# Mutating a nanobody against a DUF3168 protein

The target is a DUF3168 domain-containing protein from Actinomycetes.

Target sequence: MNTAREPFAHDAVLVLDPDGDENAPGGAITVALCGSWTHEPPCPLAPHHTRVHRHGSEVVLRLLFAADPADEPRVRRLVDDVLARGWGDTPEGSRTTWQLIESGPSPVDFAEQDHAQRLTRS

Starting nanobody, numbered sequentially rather than by an antibody scheme: QVQLQESGGGLVQPGGSLRLSCAASGLTSSVKYMGWFRQAPGKEREFVAMIRVKLGSTDYADSVKGRFTISRDNGKNTVYLQMDSLKPEDTAVYYCAAGVNIRLHYSDKDAYDSWGQGTQVTVSS

Structure prediction before any mutation:
Amino acid sequence: MNTAREPFAHDAVLVLDPDGDENAPGGAITVALCGSWTHEPPCPLAPHHTRVHRHGSEVVLRLLFAADPADEPRVRRLVDDVLARGWGDTPEGSRTTWQLIESGPSPVDFAEQDHAQRLTRS
Amino acid sequence: QVQLQESGGGLVQPGGSLRLSCAASGLTSSVKYMGWFRQAPGKEREFVAMIRVKLGSTDYADSVKGRFTISRDNGKNTVYLQMDSLKPEDTAVYYCAAGVNIRLHYSDKDAYDSWGQGTQVTVSS
């Protein structure tokens, strides 16, 4: 059993529907990576956590994820594909739509190191 | 490897106006957003305004909303801060900053990777 996960970060800027749920993009990511949002740890492919900051219709999303380095490209493609799809459902069943403006990899911040390490042990 | 150069600071009376400029050079294609911060003596550097390069959206500190306007020259790597209705509490060194990674909290100085040298703005009778 391989346990050589490493931490990674991925960011996005989205323009959400005015009535949209800022948590819908994170939920869509979880479904794409893990198959459903009702299963917390462990997500077999990539344990992860999303954070968002909303300013009007604009949402900045930051994903921390842990993965085998060989899986990193696949995780990033799944994330980019679901964000580019431009919709996600909340657990309550309502749909939020958005426009993906940009996304991409970024370094894990020093302040995030403890959280990132916890994800690798999930 | 983005270099930033501010200009346009100076001495102005309360109620006056100044326009600051920030020219970016180097790897400017990597810049995701640019902002202005300011630092008064004995205080921490504080957020003033930012503009996203791609979307063009802006944000401002509450203390300057309605008085300051950040803008960017299309096709050029220059950002401006138009400062109107200046008050003595606006006195500070103003710094231009550029971020090359998307960040959750762009009002945090740690969200920016490159900084200019600063330009002094003094608002005094």

All structures and outcomes here are computed predictions, and none has been tested by experiment.

## 1. L55->F and L104->R

Provided L55->F and L104->R are present, the binder's hold on the target is predicted to loosen greatly. In the starting design, L55 in CDR2 rests against target V15, E58 and I101, while L104 in CDR3 lies against target R51, V52, H53, V60 and R62. The variant has no reliable docked structure. Phenylalanine may crowd its site, or arginine may be repelled by the target's arginines, but the two effects cannot be separated.

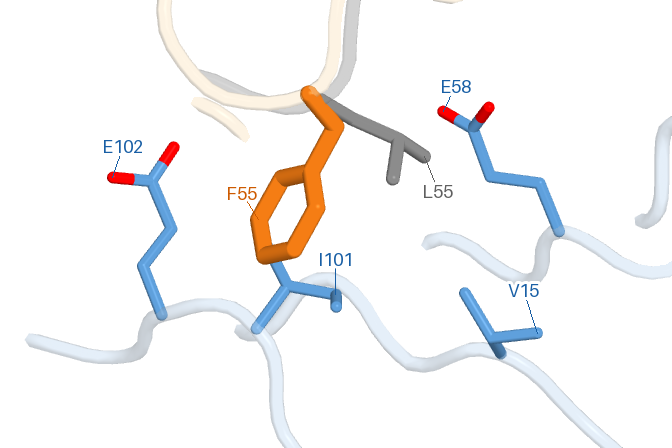
L55->F laid onto the earlier design's pose, with the old side chain gray, the new one orange, and target V15, E58, I101 and E102 blue. Throughout, dashed lines are the polar contacts of just the one model drawn; the text counts only contacts that most of the models share.

## 2. Y106->R

If the binder takes on Y106->R, its engagement with the target will likely be severely impaired. Y106 in CDR3 only grazes target H55, yet with arginine the binding mode becomes uncertain. So light a contact does not explain the loss; the aromatic ring may help support the loop.

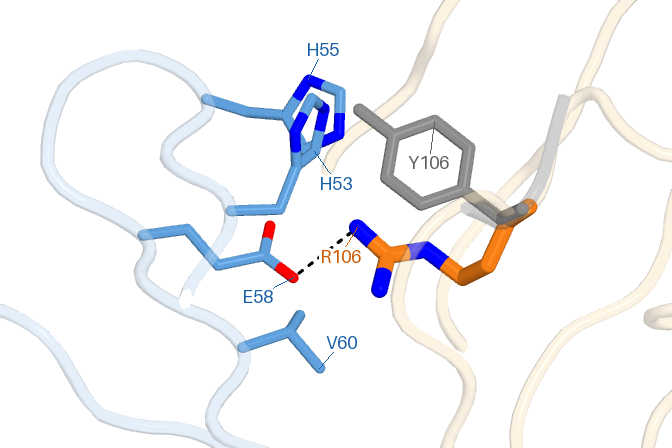
Y106->R with target H53, H55, E58 and V60.

## 3. R52->I

Binding-wise, the R52->I variant is predicted to be much worse. R52 in CDR2 lies against target V13 and E58 and forms a salt bridge with E58. Isoleucine offers a nonpolar surface but neither the reach nor the charge of arginine, which may be why no dependable complex emerges.

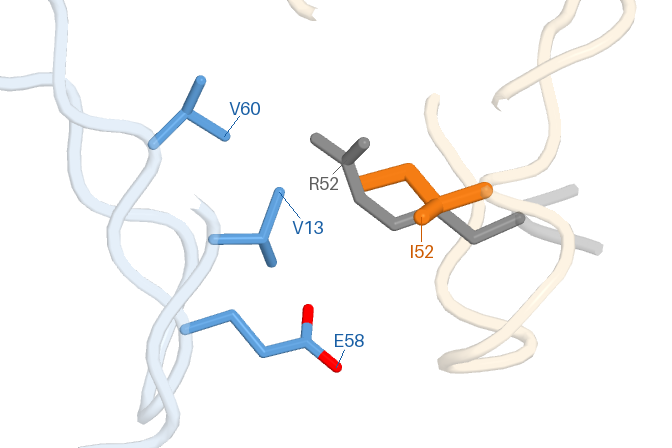
R52->I with target V13, E58 and V60.

## 4. R52->V

In the R52->V variant, the modelled interaction with the target is greatly weakened, and the binder's placement is again uncertain. Valine is smaller than isoleucine and equally unable to pair with target E58. The two results suggest that a branched hydrophobic side chain cannot substitute for this arginine.

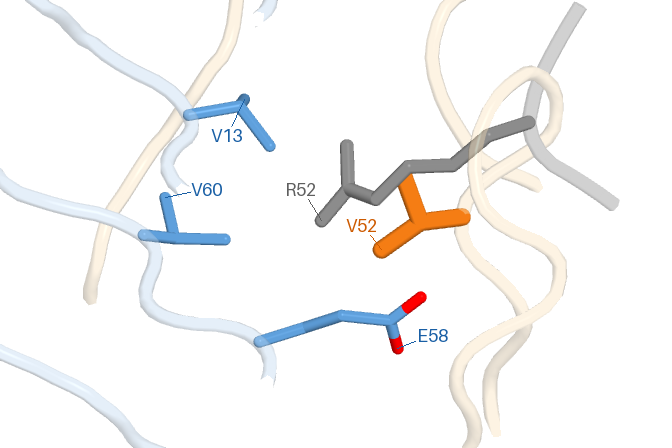
R52->V with target V13, E58 and V60.

## 5. M34->Y

Provided M34->Y is present, the binder's hold is expected to tighten greatly. Neither methionine nor tyrosine at this CDR1 position makes steady contact with the target, although binder I102 in CDR3 gains a contact with target S103. The benefit is probably indirect, perhaps through the larger side chain supporting the binding loops. This variant becomes the best design so far, and Y34 is carried forward.

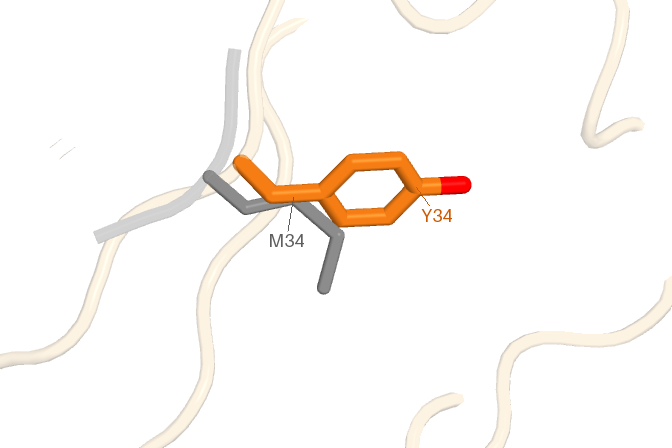
M34->Y, with no target residue close enough to be drawn.

## 6. R52->V and K54->H

If the binder takes on R52->V and K54->H, its engagement will likely be far poorer than in the best design so far. In that design, R52 bridges to target E58, and K54, also in CDR2, rests against target E102. The variant has no well-defined pose. Since R52->V alone was very damaging in the starting design, this result says little about histidine at 54.

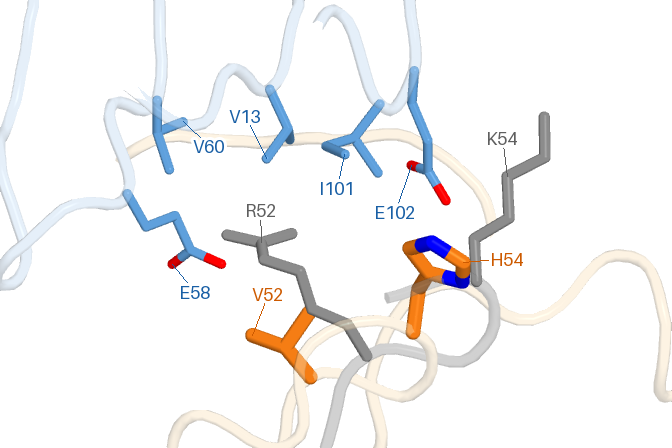
R52->V and K54->H with target V13, E58, V60, I101 and E102.

## 7. V100->L and L104->N

Binding-wise, the variant with V100->L and L104->N is predicted to be improved. Position 100 in CDR3 has no steady target contact before or after. At 104, asparagine keeps leucine's contacts with target H53 and V60 but gives up R51 and V52. Elsewhere, binder I102 leaves target V13, and binder H105 leaves target H53.

A smaller interface can thus be favored. A neutral amide may suit the partly polar surface around target H53, or L100 may steady the loop; neither mutation is tested alone. Both are carried forward.

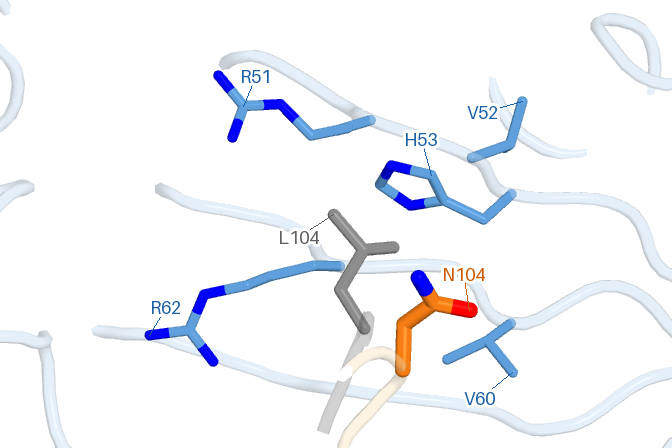
L104->N with target R51, V52, H53, V60 and R62.

## 8. H105->E and A111->L

In the variant with H105->E and A111->L, the computed interaction is strengthened. Neither original CDR3 residue contacts the target steadily. Now E105 forms a salt bridge with target R51, and L111 brushes target D109. Binder N101 also reaches target P107, while binder R103 comes close to the like-charged target R51.

The salt bridge is a plausible source of the gain, and glutamate may ease the repulsion between the arginines, although L111 could also contribute. Both mutations join the best design so far.

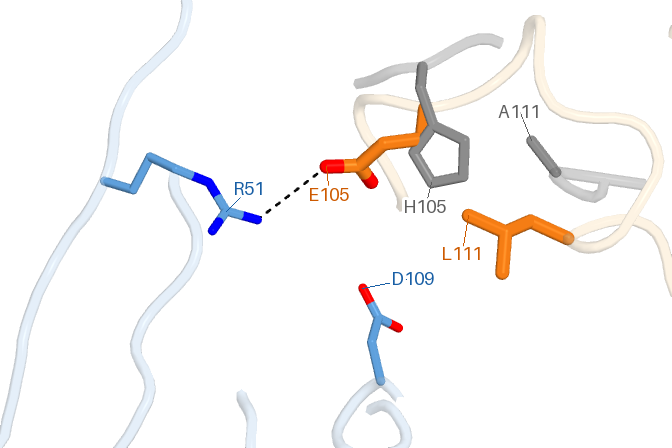
H105->E and A111->L with target R51 and D109.

## 9. N104->E

Provided N104->E is present, the binder's hold is predicted to loosen sharply. In the best design so far, N104 touches target H53 and V60 and hydrogen-bonds to H53. Glutamate still touches both and forms a salt bridge with target R51, but the hydrogen bond disappears. Binder E105 loses its own bridge to R51, and binder R103 moves away from that residue.

The adjacent glutamates may compete for the same partner and disturb the loop. A new salt bridge has to be weighed against what it displaces.

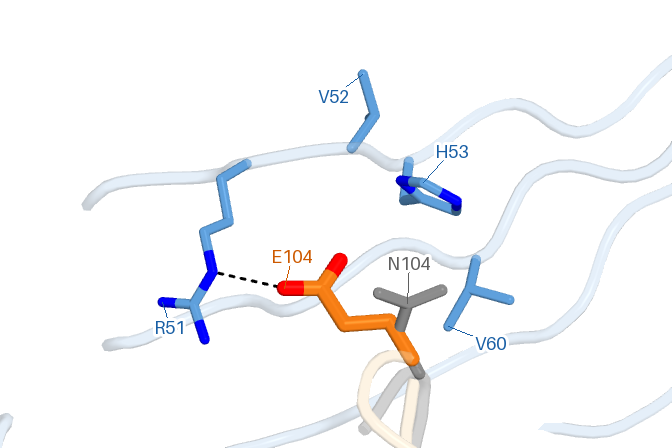
N104->E with target R51, V52, H53 and V60.

## 10. R52->M and L55->N

If the binder takes on R52->M and L55->N, its engagement will likely be greatly impaired, and its position on the target becomes unclear. Methionine has much of arginine's length but cannot form the salt bridge with target E58. Asparagine puts a polar group where leucine meets the hydrophobic target V15 and I101. Either change could account for the result.

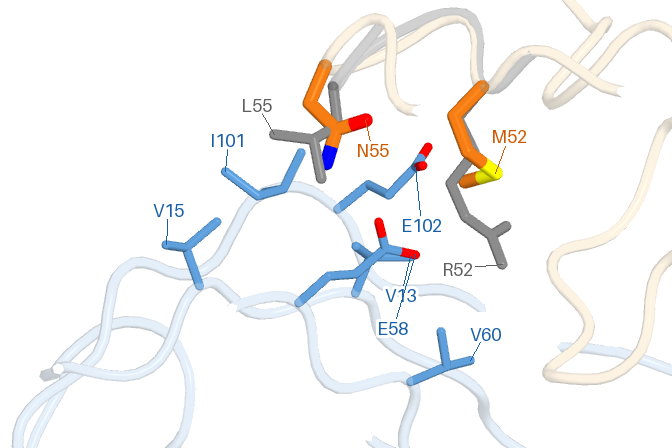
R52->M and L55->N laid onto the earlier design's pose, with target V13, V15, E58 and I101.

## 11. I102->K

Binding-wise, the I102->K variant is expected to be much worse. Binder I102 nestles against target D11, A12, E102 and S103, and with lysine no trustworthy pose remains. The acidic neighbors might seem to invite a positive charge. However, the site appears to favor a compact nonpolar side chain lying across these strands, where lysine's charged tip may be hard to accommodate.

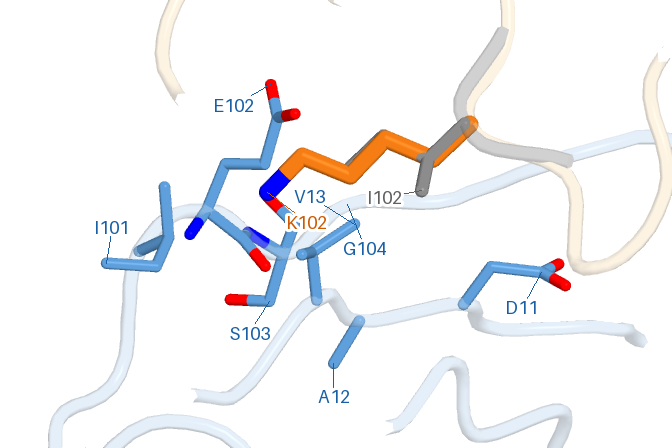
I102->K laid onto the earlier design's pose, with target D11, A12, V13, E102 and S103.

## 12. D59->L

In the D59->L variant, the predicted interaction is greatly weakened. D59 in CDR2 has no steady target contact in the best design so far, and leucine only skims target H55. Binder K32 gains a salt bridge with target E102, but CDR3 shifts: N101 leaves target P107, R103 moves away from target R51, and E105 loses its bridge to R51. These distant changes suggest that the aspartate helps maintain the arrangement of the loops.

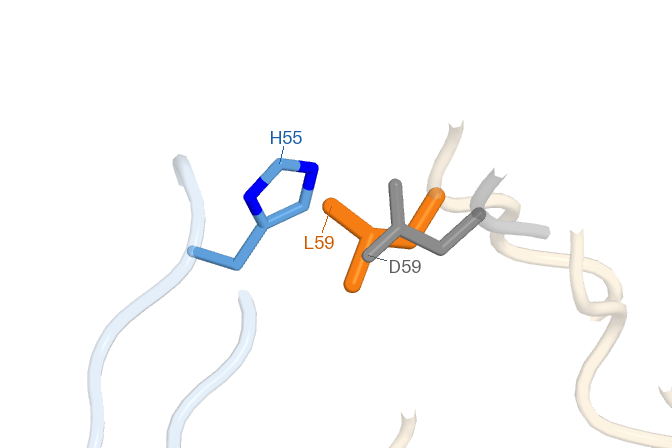
D59->L with target H55.

## 13. K54->R and R103->Y

Provided K54->R and R103->Y are present, the binder's hold is expected to loosen greatly. Binder K54 rests against target E102, while binder R103 bridges to target D109 despite lying near target R51 and R62. The variant cannot be placed with confidence. Tyrosine removes the like-charge pairing but also the salt bridge, which may matter more. Arginine keeps the charge at 54, though its bulkier end could also be responsible.

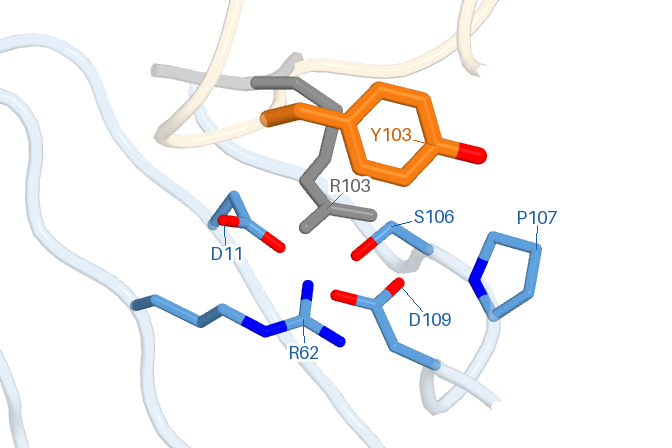
R103->Y laid onto the earlier design's pose, with target D11, R62, S106, P107 and D109.

## 14. K54->V and L55->F

If the binder takes on K54->V and L55->F, its engagement will likely be severely impaired. Valine removes the long, positive side chain beside target E102, and phenylalanine puts a rigid ring where leucine meets target V15, E58 and I101. No reliable complex is obtained, so whether lost charge or added bulk matters more remains open.

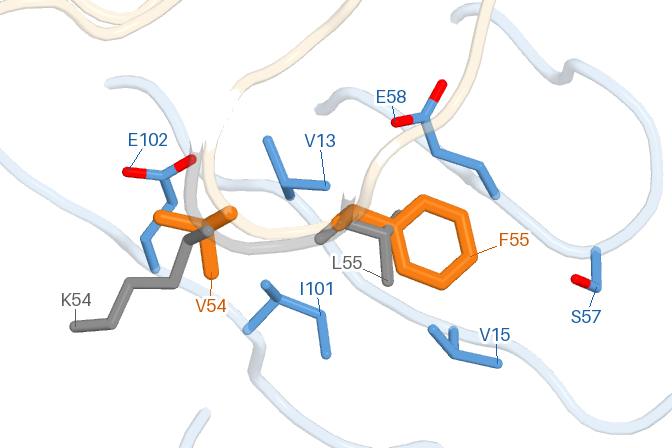
K54->V and L55->F with target V13, V15, E58, I101 and E102.

## 15. L55->I

Binding-wise, the L55->I variant is predicted to be about unchanged. Isoleucine keeps the contact with target I101 but loses leucine's contacts with V15 and E58. An aliphatic side chain of this size against I101 therefore seems sufficient. With no clear gain, the best design so far retains L55.

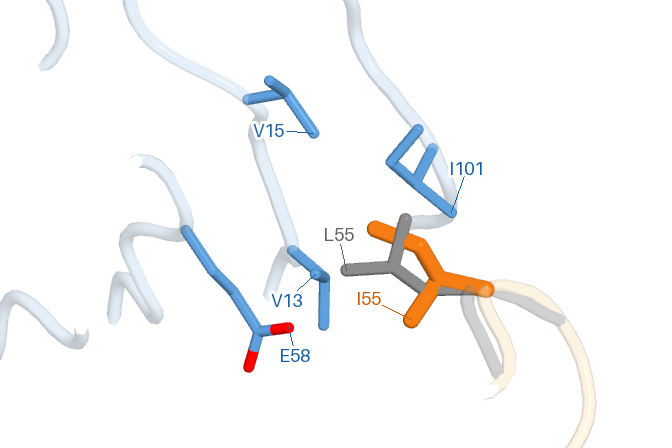
L55->I with target V13, V15, E58 and I101.

## 16. S57->N and N104->M

In the variant with S57->N and N104->M, the modelled interaction is weakened. Asparagine at 57 in CDR2 preserves serine's hydrogen bond to target E58. Methionine at 104 spreads beyond target H53 and V60 to R51, V52, L61 and R62, but loses the hydrogen bond to H53. Binder R52 gains packing against target E58, and binder R103 moves away from target R51.

As with leucine at 104, a broader contact does not bring a better prediction. The compact amide may fit better, although the mutation at 57 could share the blame.

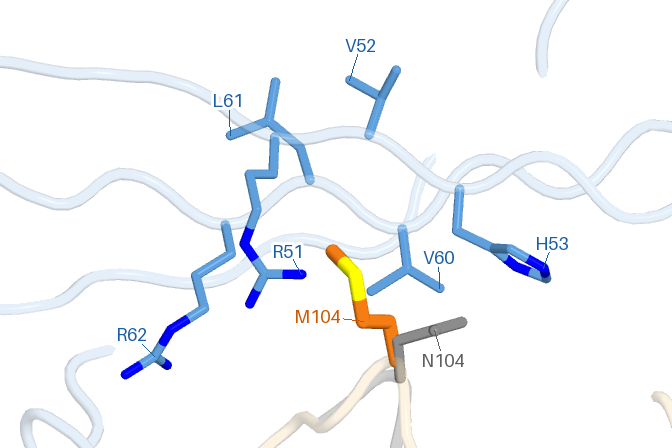
N104->M with target R51, V52, H53, V60, L61 and R62.

## 17. D59->L and E105->T

Provided D59->L and E105->T are present, the binder's hold is predicted to loosen greatly, leaving its pose uncertain. Threonine is short and uncharged, so it cannot replace the salt bridge from binder E105 to target R51. However, D59->L is already very damaging alone, despite the aspartate's lack of steady contact, so the cost of threonine is unknown.

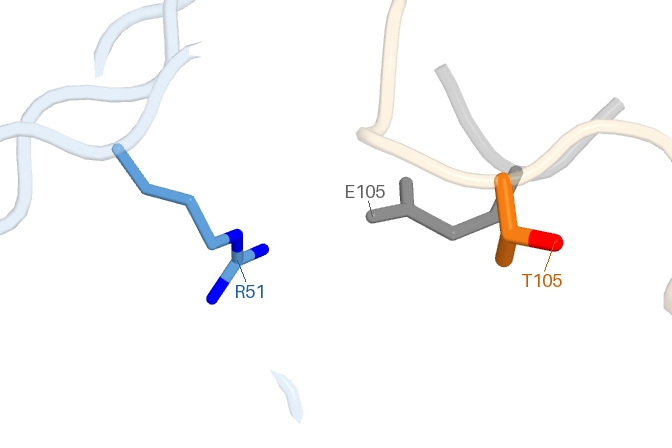
E105->T laid onto the earlier design's pose, with target R51.

## 18. L55->F and S57->G

If the binder takes on L55->F and S57->G, its engagement will likely be greatly impaired, with no dependable binding mode. Glycine removes the hydroxyl that hydrogen-bonds to target E58 and may make CDR2 more flexible. Phenylalanine again enlarges the side chain facing target V15 and I101. Every variant containing F55 fares poorly, but each also carries another mutation.

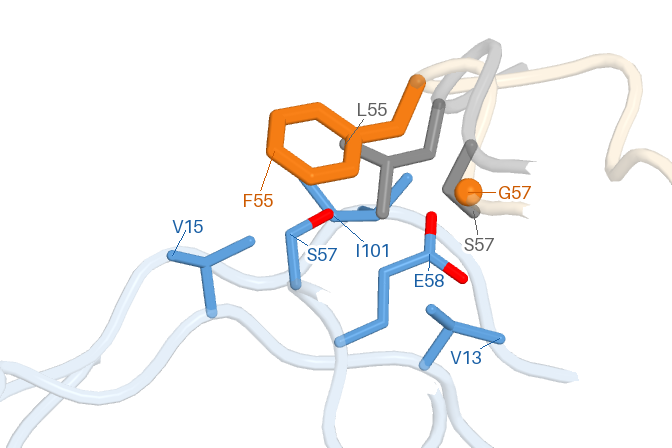
L55->F and S57->G with target V13, V15, E58 and I101.

## The best design and what the target wants

The best design overall is variant 8, which carries M34->Y, V100->L, L104->N, H105->E and A111->L. Its interface is modelled with confidence, and its predicted binding is far better than that of the starting design.

Final sequence: QVQLQESGGGLVQPGGSLRLSCAASGLTSSVKYYGWFRQAPGKEREFVAMIRVKLGSTDYADSVKGRFTISRDNGKNTVYLQMDSLKPEDTAVYYCAAGLNIRNEYSDKDLYDSWGQGTQVTVSS

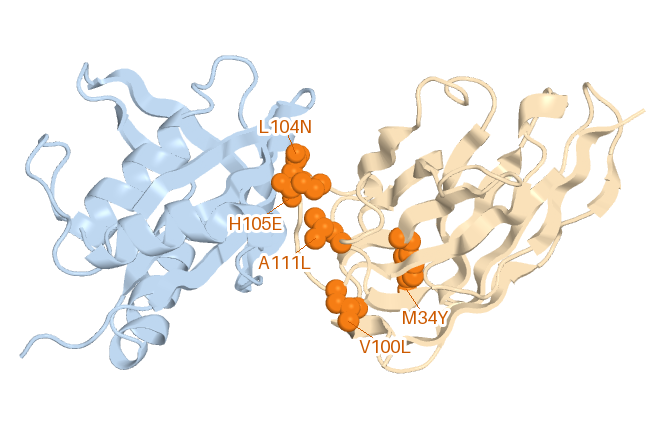
The whole final complex, with the target pale blue, the binder pale orange, and side chains that differ from the start as orange spheres.

The predictions favor a binder that covers the target's strands with CDR2 and CDR3. In CDR2, they favor arginine at 52 to pair with target E58, and leucine or isoleucine at 55 against target I101. Serine at 57 also hydrogen-bonds to target E58, and lysine at 54 lies against target E102, although neither is varied alone.

In CDR3, they favor compact, nonpolar I102 against target D11, A12, E102 and S103, with binder N101 beside target S106 and P107. The preferred loop continues with positive R103 facing target D109, neutral polar N104 at target H53, and negative E105 facing target R51. Support for these three comes partly or wholly from paired mutations. Binder Y34, D59 and Y106 are also favored despite little or no direct contact.

The predictions argue against branched hydrophobic residues at binder position 52, leucine at 59, lysine at 102, arginine at 106, and a glutamate at 104 beside E105. With less certainty, they also disfavor phenylalanine at 55 and methionine at 104. On this target, well-placed charges and side chains of suitable size appear to matter more than added contact.